User: The target is an adenylyltransferase/cytidyltransferase family protein from Burkholderiales.

Target sequence: MKLSDWSRLGLAELRPIGYTSGVFDFFHLGHAHYLSVCKSYCTTLVVGVDVDELVTARKGTGKPVDSFPVRVESVCRHGAADFVIEMSLSNDEILQKLRPEIYFIPDNRSLSVERLDLLRHLSIELVVVPYTHGISSTLLTGVGRLP

Starting minibinder: MITKEEIEEILEKGDNPLAALLLLLQVLEERGPTEEDIEEALDKIEENWDAFMSPRGKEKLKRIKKKFVEKVRSQ

Backbone model:
Amino acid sequence: MKLSDWSRLGLAELRPIGYTSGVFDFFHLGHAHYLSVCKSYCTTLVVGVDVDELVTARKGTGKPVDSFPVRVESVCRHGAADFVIEMSLSNDEILQKLRPEIYFIPDNRSLSVERLDLLRHLSIELVVVPYTHGISSTLLTGVGRLP
Amino acid sequence: MITKEEIEEILEKGDNPLAALLLLLQVLEERGPTEEDIEEALDKIEENWDAFMSPRGKEKLKRIKKKFVEKVRSQ
């Protein structure tokens, strides 16, 4: 497959691209560690942040605690992410448009068969990041190719 | 050349800075851009999504801009 000179120059600064999404409400060290592990696998980390109305629809009145702009600022300030996407589109649409090399999920999430088929069709690697509980942060940071 | 209308379309159809960059790449394939066209387009992308980029993301756009300008200068 042949890429144009423009695409080759632009993509060299970006690839491999990693993608993950979430609410990132009340941004804390768990979020930061998760994103840092994701960043260790990729040159460019793109983070989708759910808009307020999606969060309220799922979690009820009073959620999210932090508004969308505050949650975006928190993700940007903590430095692992390169770019943030407003999640008003489904993850499937983002995966199709962005076509990252790697899709990250935390180890407390599972994917539908349809999403797994999409990843396979698009040749996107799924990486499950150990996120929860008292597992040593050394296994989650700094060593590279961990689970 | 890239027109102002083309830049506006990239900003409107791009849902985020990467989508906008990918649309810009398509326009660059079809045009003979000037150095000024490249600087304006990438500066507009950075301005339009400033709140959605970390300092690291902004630096990536600046490096891409530099590489694209160098490509034009070498032609």

Every structure and binding outcome here is computed, and none has been measured.

The first variant is P17E/L25A/I64R. In the starting binder, P17 rests on target F83, L25 on target W6 and S7, and I64 on target E13 and L14. What happens?

Reply: Computed binding goes down sharply, and the binder has no reliable placement on the target. Each substitution shrinks a nonpolar contact or puts a charge into one, so any could contribute. The starting sequence remains the working design.

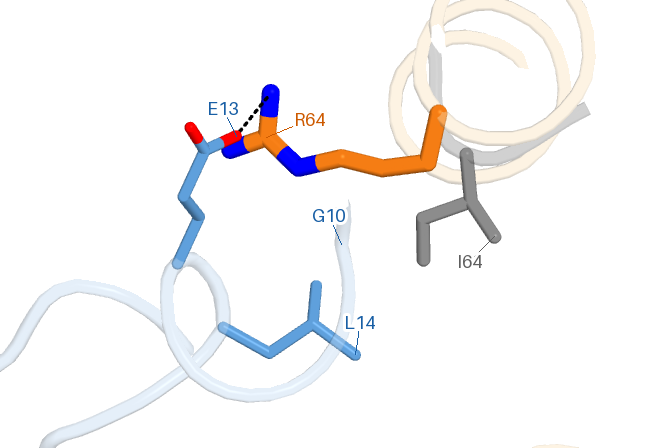
I64R near target G10, E13 and L14, with the old side chain gray, the new one orange and target residues blue. Here and below, any dashes link polar atoms that lie close in one sampled model; only those that persist from model to model count as bonds in the text.

User: What about L28N/K60R/K67Q? Binder L28 touches target W6, K60 lies against target T44 and D82 and hydrogen-bonds to the T43 backbone, and K67 forms a salt bridge with target E13.

Reply: This ranks far lower, with no trustworthy bound structure. Asparagine is probably a poor partner for the tryptophan ring, and neutral glutamine cannot keep the salt bridge.

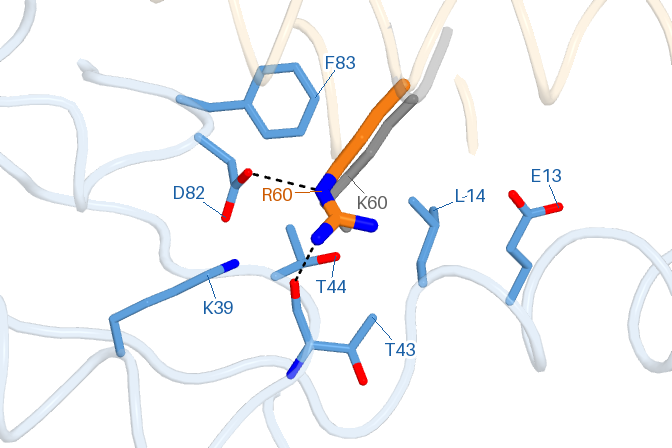
K60R among target K39, T43, T44 and D82.

User: In N16E/L21M/E29H, the original N16 contacts target I85, L21 grazes target L14, and E29 hydrogen-bonds to target S4. How does it fare?

Reply: The predicted effect is strongly negative. No dependable pose emerges, and the modest original contacts do not explain so large a drop.

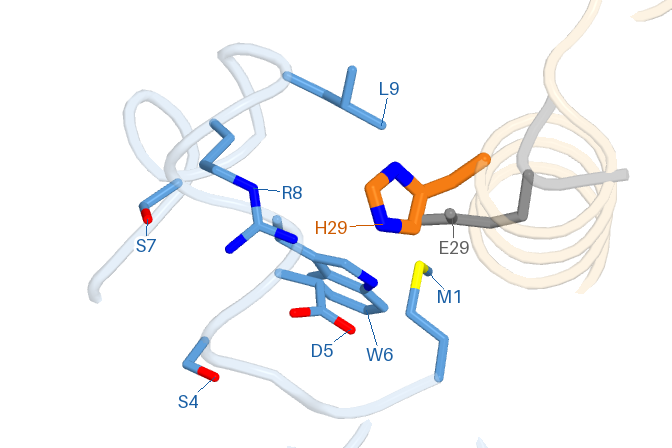
E29H near target S4, D5 and W6.

User: And N16M/S54K/K71V? Binder N16 touches target I85. S54 sits against target C76 and hydrogen-bonds to the backbone at A81 and D82. K71 pairs with target D5 and lies along W6 and L9.

Reply: It scores far below the working design, and its docking is uncertain. Lysine may be too long for a position so close to the target backbone, while valine lacks the reach and charge of K71.

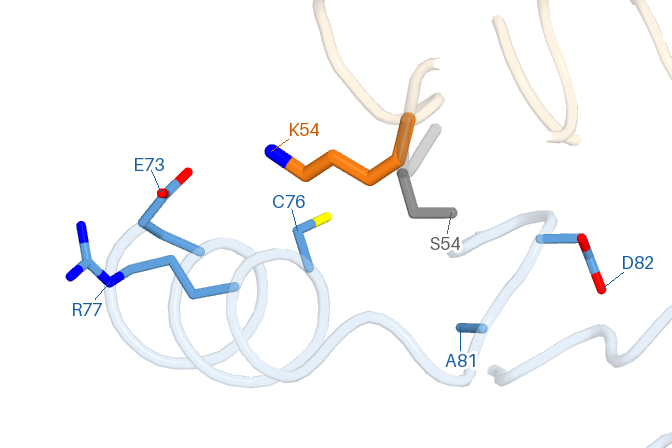
S54K beside target C76, A81 and D82.

User: L18R/L25Q/F68M changes binder L18, nestled among target L14, F83 and L98, L25, against target W6 and S7, and F68, against target W6, L9 and G10. What is predicted?

Reply: Computed binding falls steeply, with no settled pose. Burying arginine among nonpolar groups is likely costly, and the other substitutions take a leucine and an aromatic ring away from target W6.

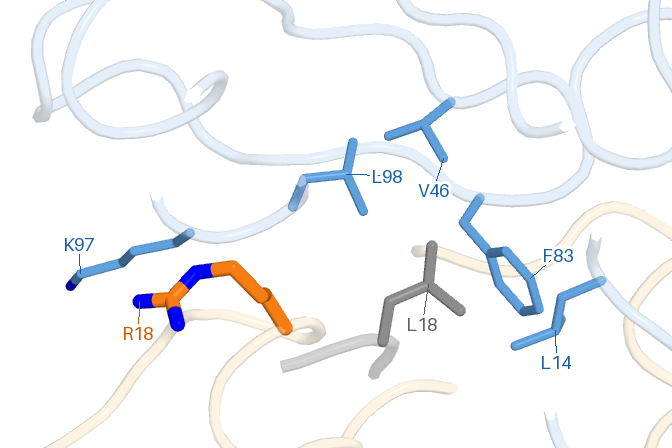
L18R, laid onto the earlier design's pose, near target L14, F83 and L98.

User: How about S54T/R56S/V72A? Binder S54 touches target C76 and bonds to the A81 and D82 backbone, R56 lies against target D82 and the like-charged K39, and V72 just brushes target W6.

Reply: This variant ranks lower. T54 keeps the backbone hydrogen bonds and adds contact with target A81, S56 hydrogen-bonds to target D82, and A72 still skims W6. Shortening the side chains at 56 and 72 may cost useful packing, though their effects are not separated here.

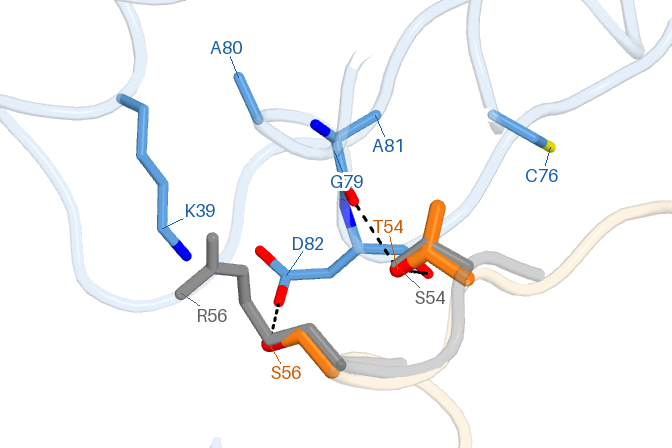
S54T and R56S near target K39, C76, A81 and D82.

User: Take G57P/I64R/K67M. Binder G57 lightly touches target D82 and F83, I64 meets target E13 and L14, and K67 has its salt bridge to E13.

Reply: These are predicted to weaken binding greatly, leaving no credible pose. Proline could distort the binder's fourth helix, and methionine forfeits the charge pair. I64R again appears in a large drop, though never alone.

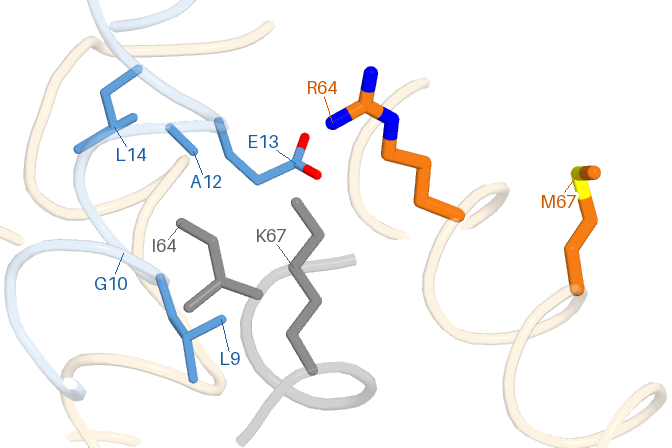
I64R and K67M, laid onto the earlier design's pose, near target G10, E13 and L14.

User: What does D15P/L22F/I64V do? Binder D15 forms a salt bridge with target K97, L22 grazes target L11 and K97, and I64 rests on target E13 and L14.

Reply: It ranks much lower. P15 trades the salt bridge for contact with target L89, F22 leans on target L11, and V64 touches target G10 and L14. Binder L18 also loses target L14, and binder L28 loses W6, suggesting that the added bulk at 22 or the stiffer loop unsettles the nonpolar face.

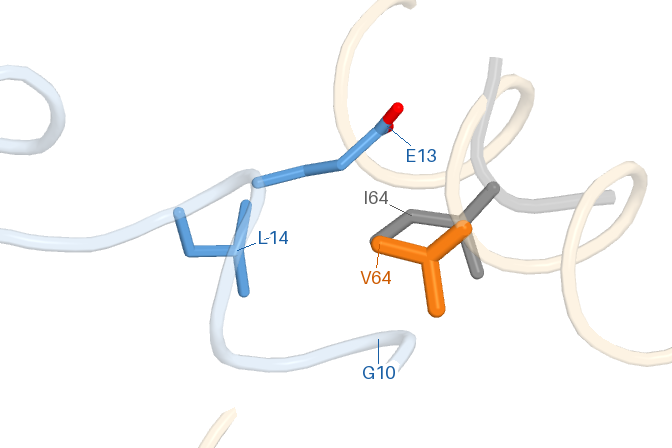
I64V beside target G10, E13 and L14.

User: Then L18N/K67L/V72I? Binder L18 contacts target L14, F83 and L98, K67 pairs with target E13, and V72 is at the edge of target W6.

Reply: The predicted effect is large and negative, and the binder's position cannot be trusted. As with arginine, a polar residue at 18 probably suits its greasy surroundings poorly. Leucine at 67 also removes a charge pair.

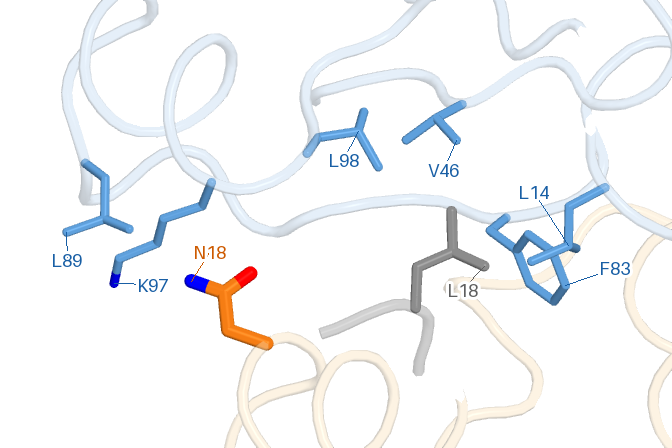
L18N, laid onto the earlier design's pose, near target L14, F83 and L98.

User: In S54R/P55M/F68I, the original S54 touches target C76 and bonds to the A81 and D82 backbone, P55 skims C76, and F68 covers target W6, L9 and G10. Where does it land?

Reply: Far below the working design in the ranking, without a reliable complex. Arginine may crowd position 54, losing proline may loosen the start of the helix, and isoleucine offers less flat surface than phenylalanine.

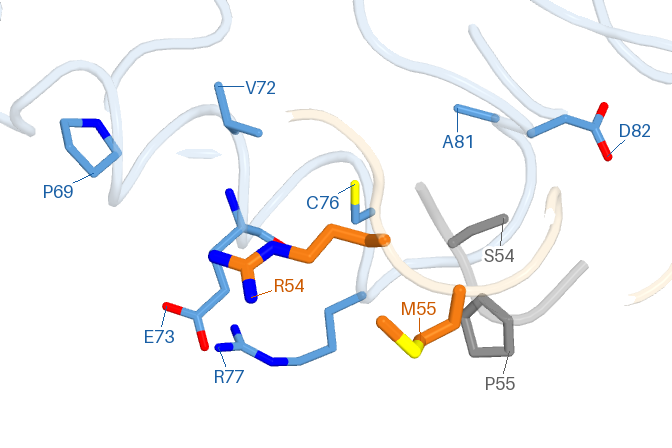
S54R and P55M, laid onto the earlier design's pose, near target C76, A81 and D82.

User: What about D15R/L18I/F52M? Binder D15 pairs with target K97, and L18 touches target L14, F83 and L98. F52 lies against target F68, V72 and V84, with a backbone hydrogen bond to V84.

Reply: Computed binding goes up, and this becomes the working design. R15 just reaches target E86, and I18 settles against target V46, F83 and I85. M52 keeps the backbone bond and touches target V84 and I85. Both 18 and 52 stay nonpolar, and their new shapes may fit the target's strands better, although no single substitution can be credited.

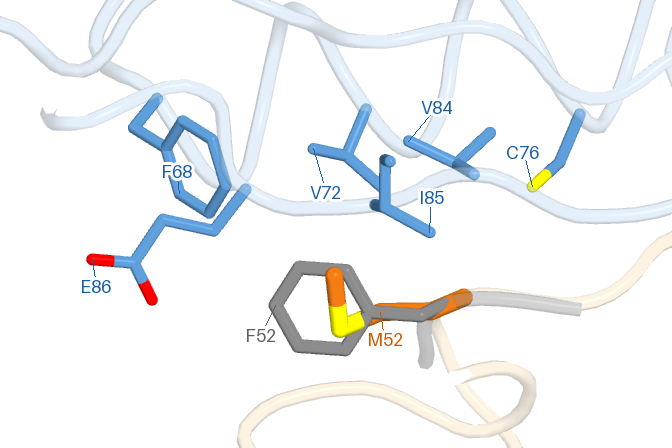
F52M near target F68, V72, V84 and I85.

User: On that background, consider I18R/A51V/K71M. Binder I18 touches target V46, F83 and I85, A51 grazes target V72 and C76, and K71 pairs with target D5 while lying along W6 and L9.

Reply: It is predicted to weaken binding severely, and no convincing pose remains. Arginine again puts charge into the nonpolar patch around 18, a plausible cause, though the other substitutions may add to it.

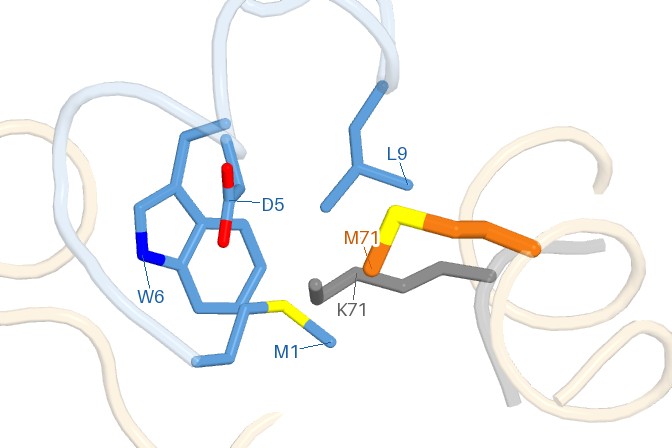
K71M near target D5, W6 and L9.

User: And S54P/F68M/K71R? Binder S54 hydrogen-bonds to the target backbone at A81 and D82, F68 rests on target W6, L9 and G10, and K71 contacts target D5, W6 and L9.

Reply: The variant ranks far lower. P54 touches target C76 and A81 through V84 but loses its hydrogen bonds, as proline has neither a hydroxyl nor a backbone NH. M68 only skims target L9, and R71 keeps just L9. The extra contact at 54 apparently cannot offset those lost bonds and the retreat from target W6.

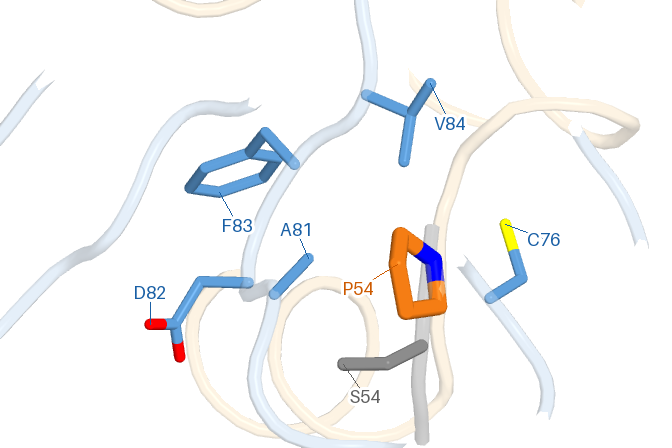
S54P against target C76, A81, D82, F83 and V84.

User: How does N16D/L28M/N48R compare? Binder N16 touches target I85, L28 touches target W6, and N48 has no consistent target contact.

Reply: It scores above the working design and replaces it. D16 keeps I85 and gains a hydrogen bond to the backbone of target E86, M28 stays on W6, and R48 makes no lasting contact. Binder M52 also reaches target F68, while binder K71 loses its salt bridge to target D5. The new hydrogen bond may help by anchoring the loop, but it is not tested separately.

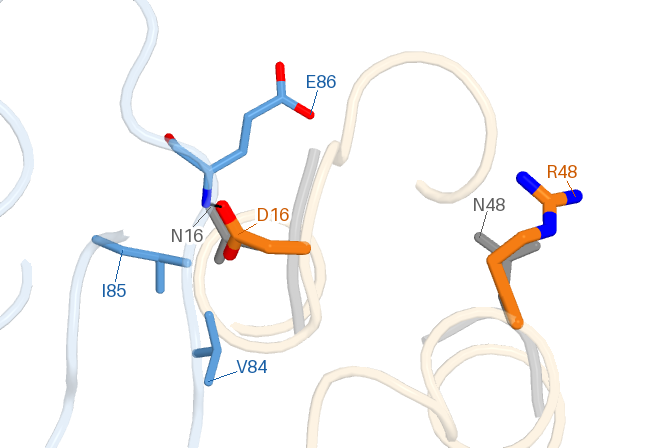
N16D and N48R, with target V84, I85 and E86.

User: What of R15K/S54T/R56S? In the working design, R15 forms a salt bridge with target E86, S54 bonds to the target backbone at A81 and D82, and R56 pairs with D82 near target K39.

Reply: Computed binding is about unchanged, so the working design stays. K15 touches E86 without the salt bridge, T54 keeps its bonds and adds target C76 and A81, and S56 hydrogen-bonds to D82. Gains and losses may cancel. Since S54T/R56S ranked lower alongside V72A, that substitution becomes a suspect, though the backgrounds differ.

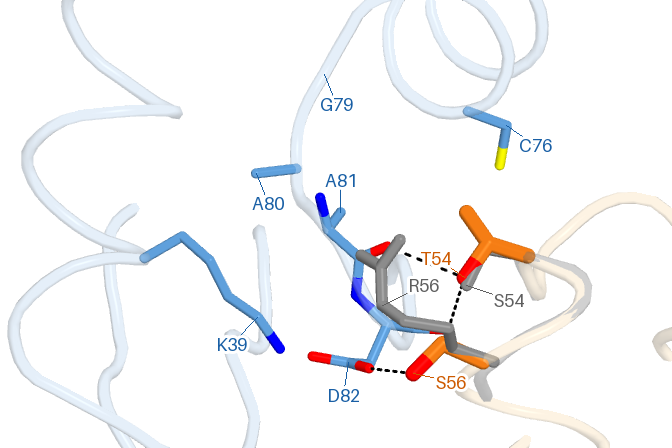
S54T and R56S beside target K39, C76, A81 and D82.

User: Now P17S/A51P/R63K. Binder P17 rests on target F83, A51 brushes target V72 and C76, and R63 forms a salt bridge with target E13.

Reply: Computed binding goes down a long way. The pose shifts, S17 only grazes target F83 and V84, P51 stays marginal, and K63 has no stable contact. Binder R15 and D16 also lose their salt bridge and hydrogen bond to target E86. Proline at 17 may help hold that loop in place as well as covering the aromatic ring.

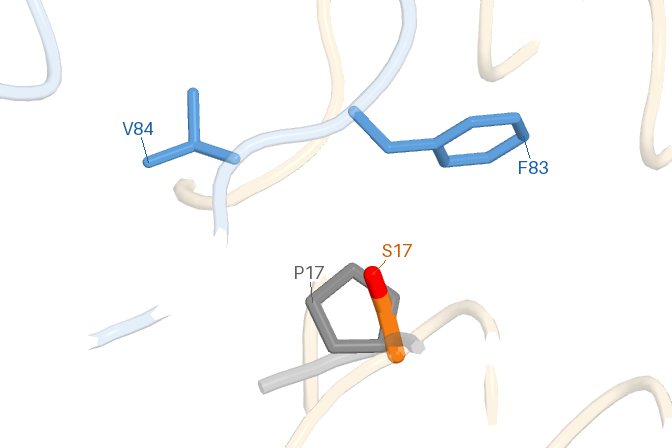
P17S near target F83 and V84.

User: What follows from D16T/E29L/F68L? Binder D16 touches target I85 and bonds to the E86 backbone, E29 touches target S4, and F68 spans target W6, L9 and G10.

Reply: The predicted effect is heavily negative. T16 keeps I85 but loses the hydrogen bond, and binder R15 loses its salt bridge. L29 gains target L3, W6 and S7, while L68 retains only W6. The weakened loop and smaller footprint at 68 probably outweigh the new nonpolar contact.

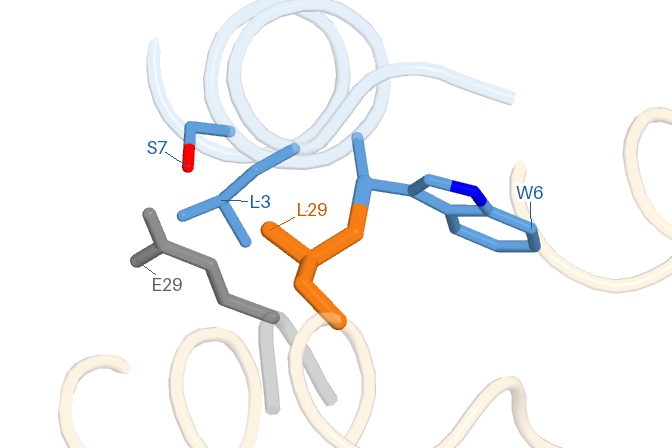
E29L near target L3, W6 and S7, with the old binder laid onto the new pose.

User: And E6D/L25M/S54T? Binder E6 has no regular target contact, L25 touches target W6, S7 and L11, and S54 bonds to the target backbone at A81 and D82.

Reply: This is predicted to strengthen binding and becomes the working design. D6 stays out of the interface, and M25 keeps the same partners. T54 preserves the hydrogen bonds and adds target C76, while binder E29 gains target W6. Flexible methionine may fit better around the tryptophan. Threonine's methyl may help too, but its mixed results with other substitutions establish only that it is tolerated.

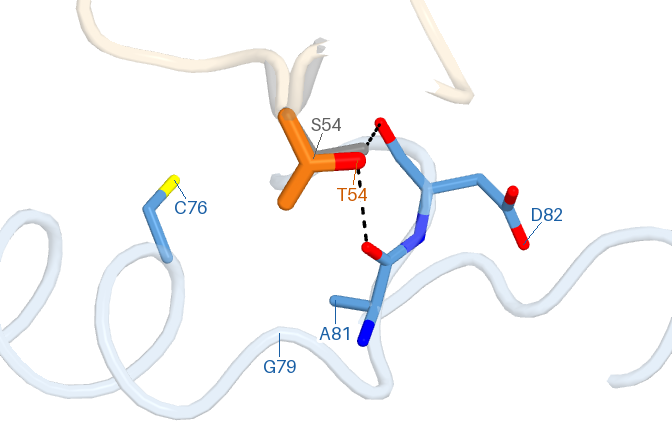
S54T near target C76, G79, A81 and D82.

User: What about M25L/E29D/D37E? Binder M25 touches target W6, S7 and L11, E29 touches target S4 and W6 near the like-charged D5, and D37 has no persistent target contact.

Reply: It ranks lower, so the working design is kept. L25 now touches target L9 instead, and neither D29 nor E37 holds a contact. Binder M28 loses target W6, and binder P17 loses target F83. The longer side chains at 25 and 29 may help seat this helix, although leucine at 25 does reach W6 in earlier designs.

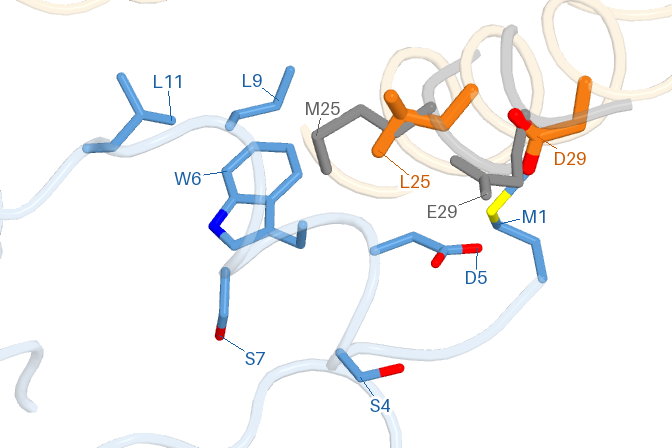
M25L and E29D near target S4, W6, S7, L9 and L11.

User: Which design is best overall, and what does this target want from a binder?

Reply: The best carries E6D/D15R/N16D/L18I/L25M/L28M/N48R/F52M/S54T. It ranks far above the start, with a confidently predicted interface.

Final minibinder: MITKEDIEEILEKGRDPIAALLLLMQVMEERGPTEEDIEEALDKIEERWDAMMTPRGKEKLKRIKKKFVEKVRSQ

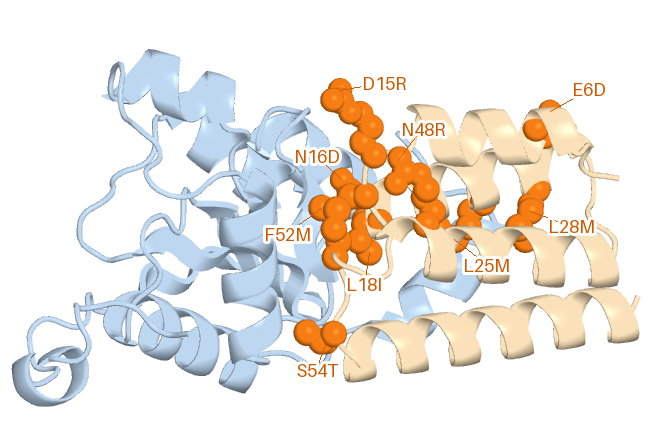
The whole final complex, with the target pale blue, the binder pale orange and side chains that differ from the start as orange spheres.

The predictions favor nonpolar cover for the target's first helix, especially W6. Binder M25, M28, P33, I38, F68 and the long chain of K71 surround that ring, while I64 covers target G10 and L14. Every variant replacing binder F68 ranks far lower.

On the target's strands, around V46 and F83 to I85, they favor P17 and nonpolar side chains such as I18 and M52. Polar contacts frame that patch: binder R15 and D16 engage target E86, M52 bonds to the target V84 backbone, and a small hydroxyl residue at 54 bonds to the target backbone at A81 and D82. Binder R56 and K60 pair with D82, though serine at 56 appears tolerable.

The predictions disfavor polar or charged residues at binder 18, 25 and 28, arginine at 64, long side chains or proline at 54, and neutral replacements for K67 beside target E13. Because every variant combines substitutions, these preferences are inferences from patterns rather than isolated effects.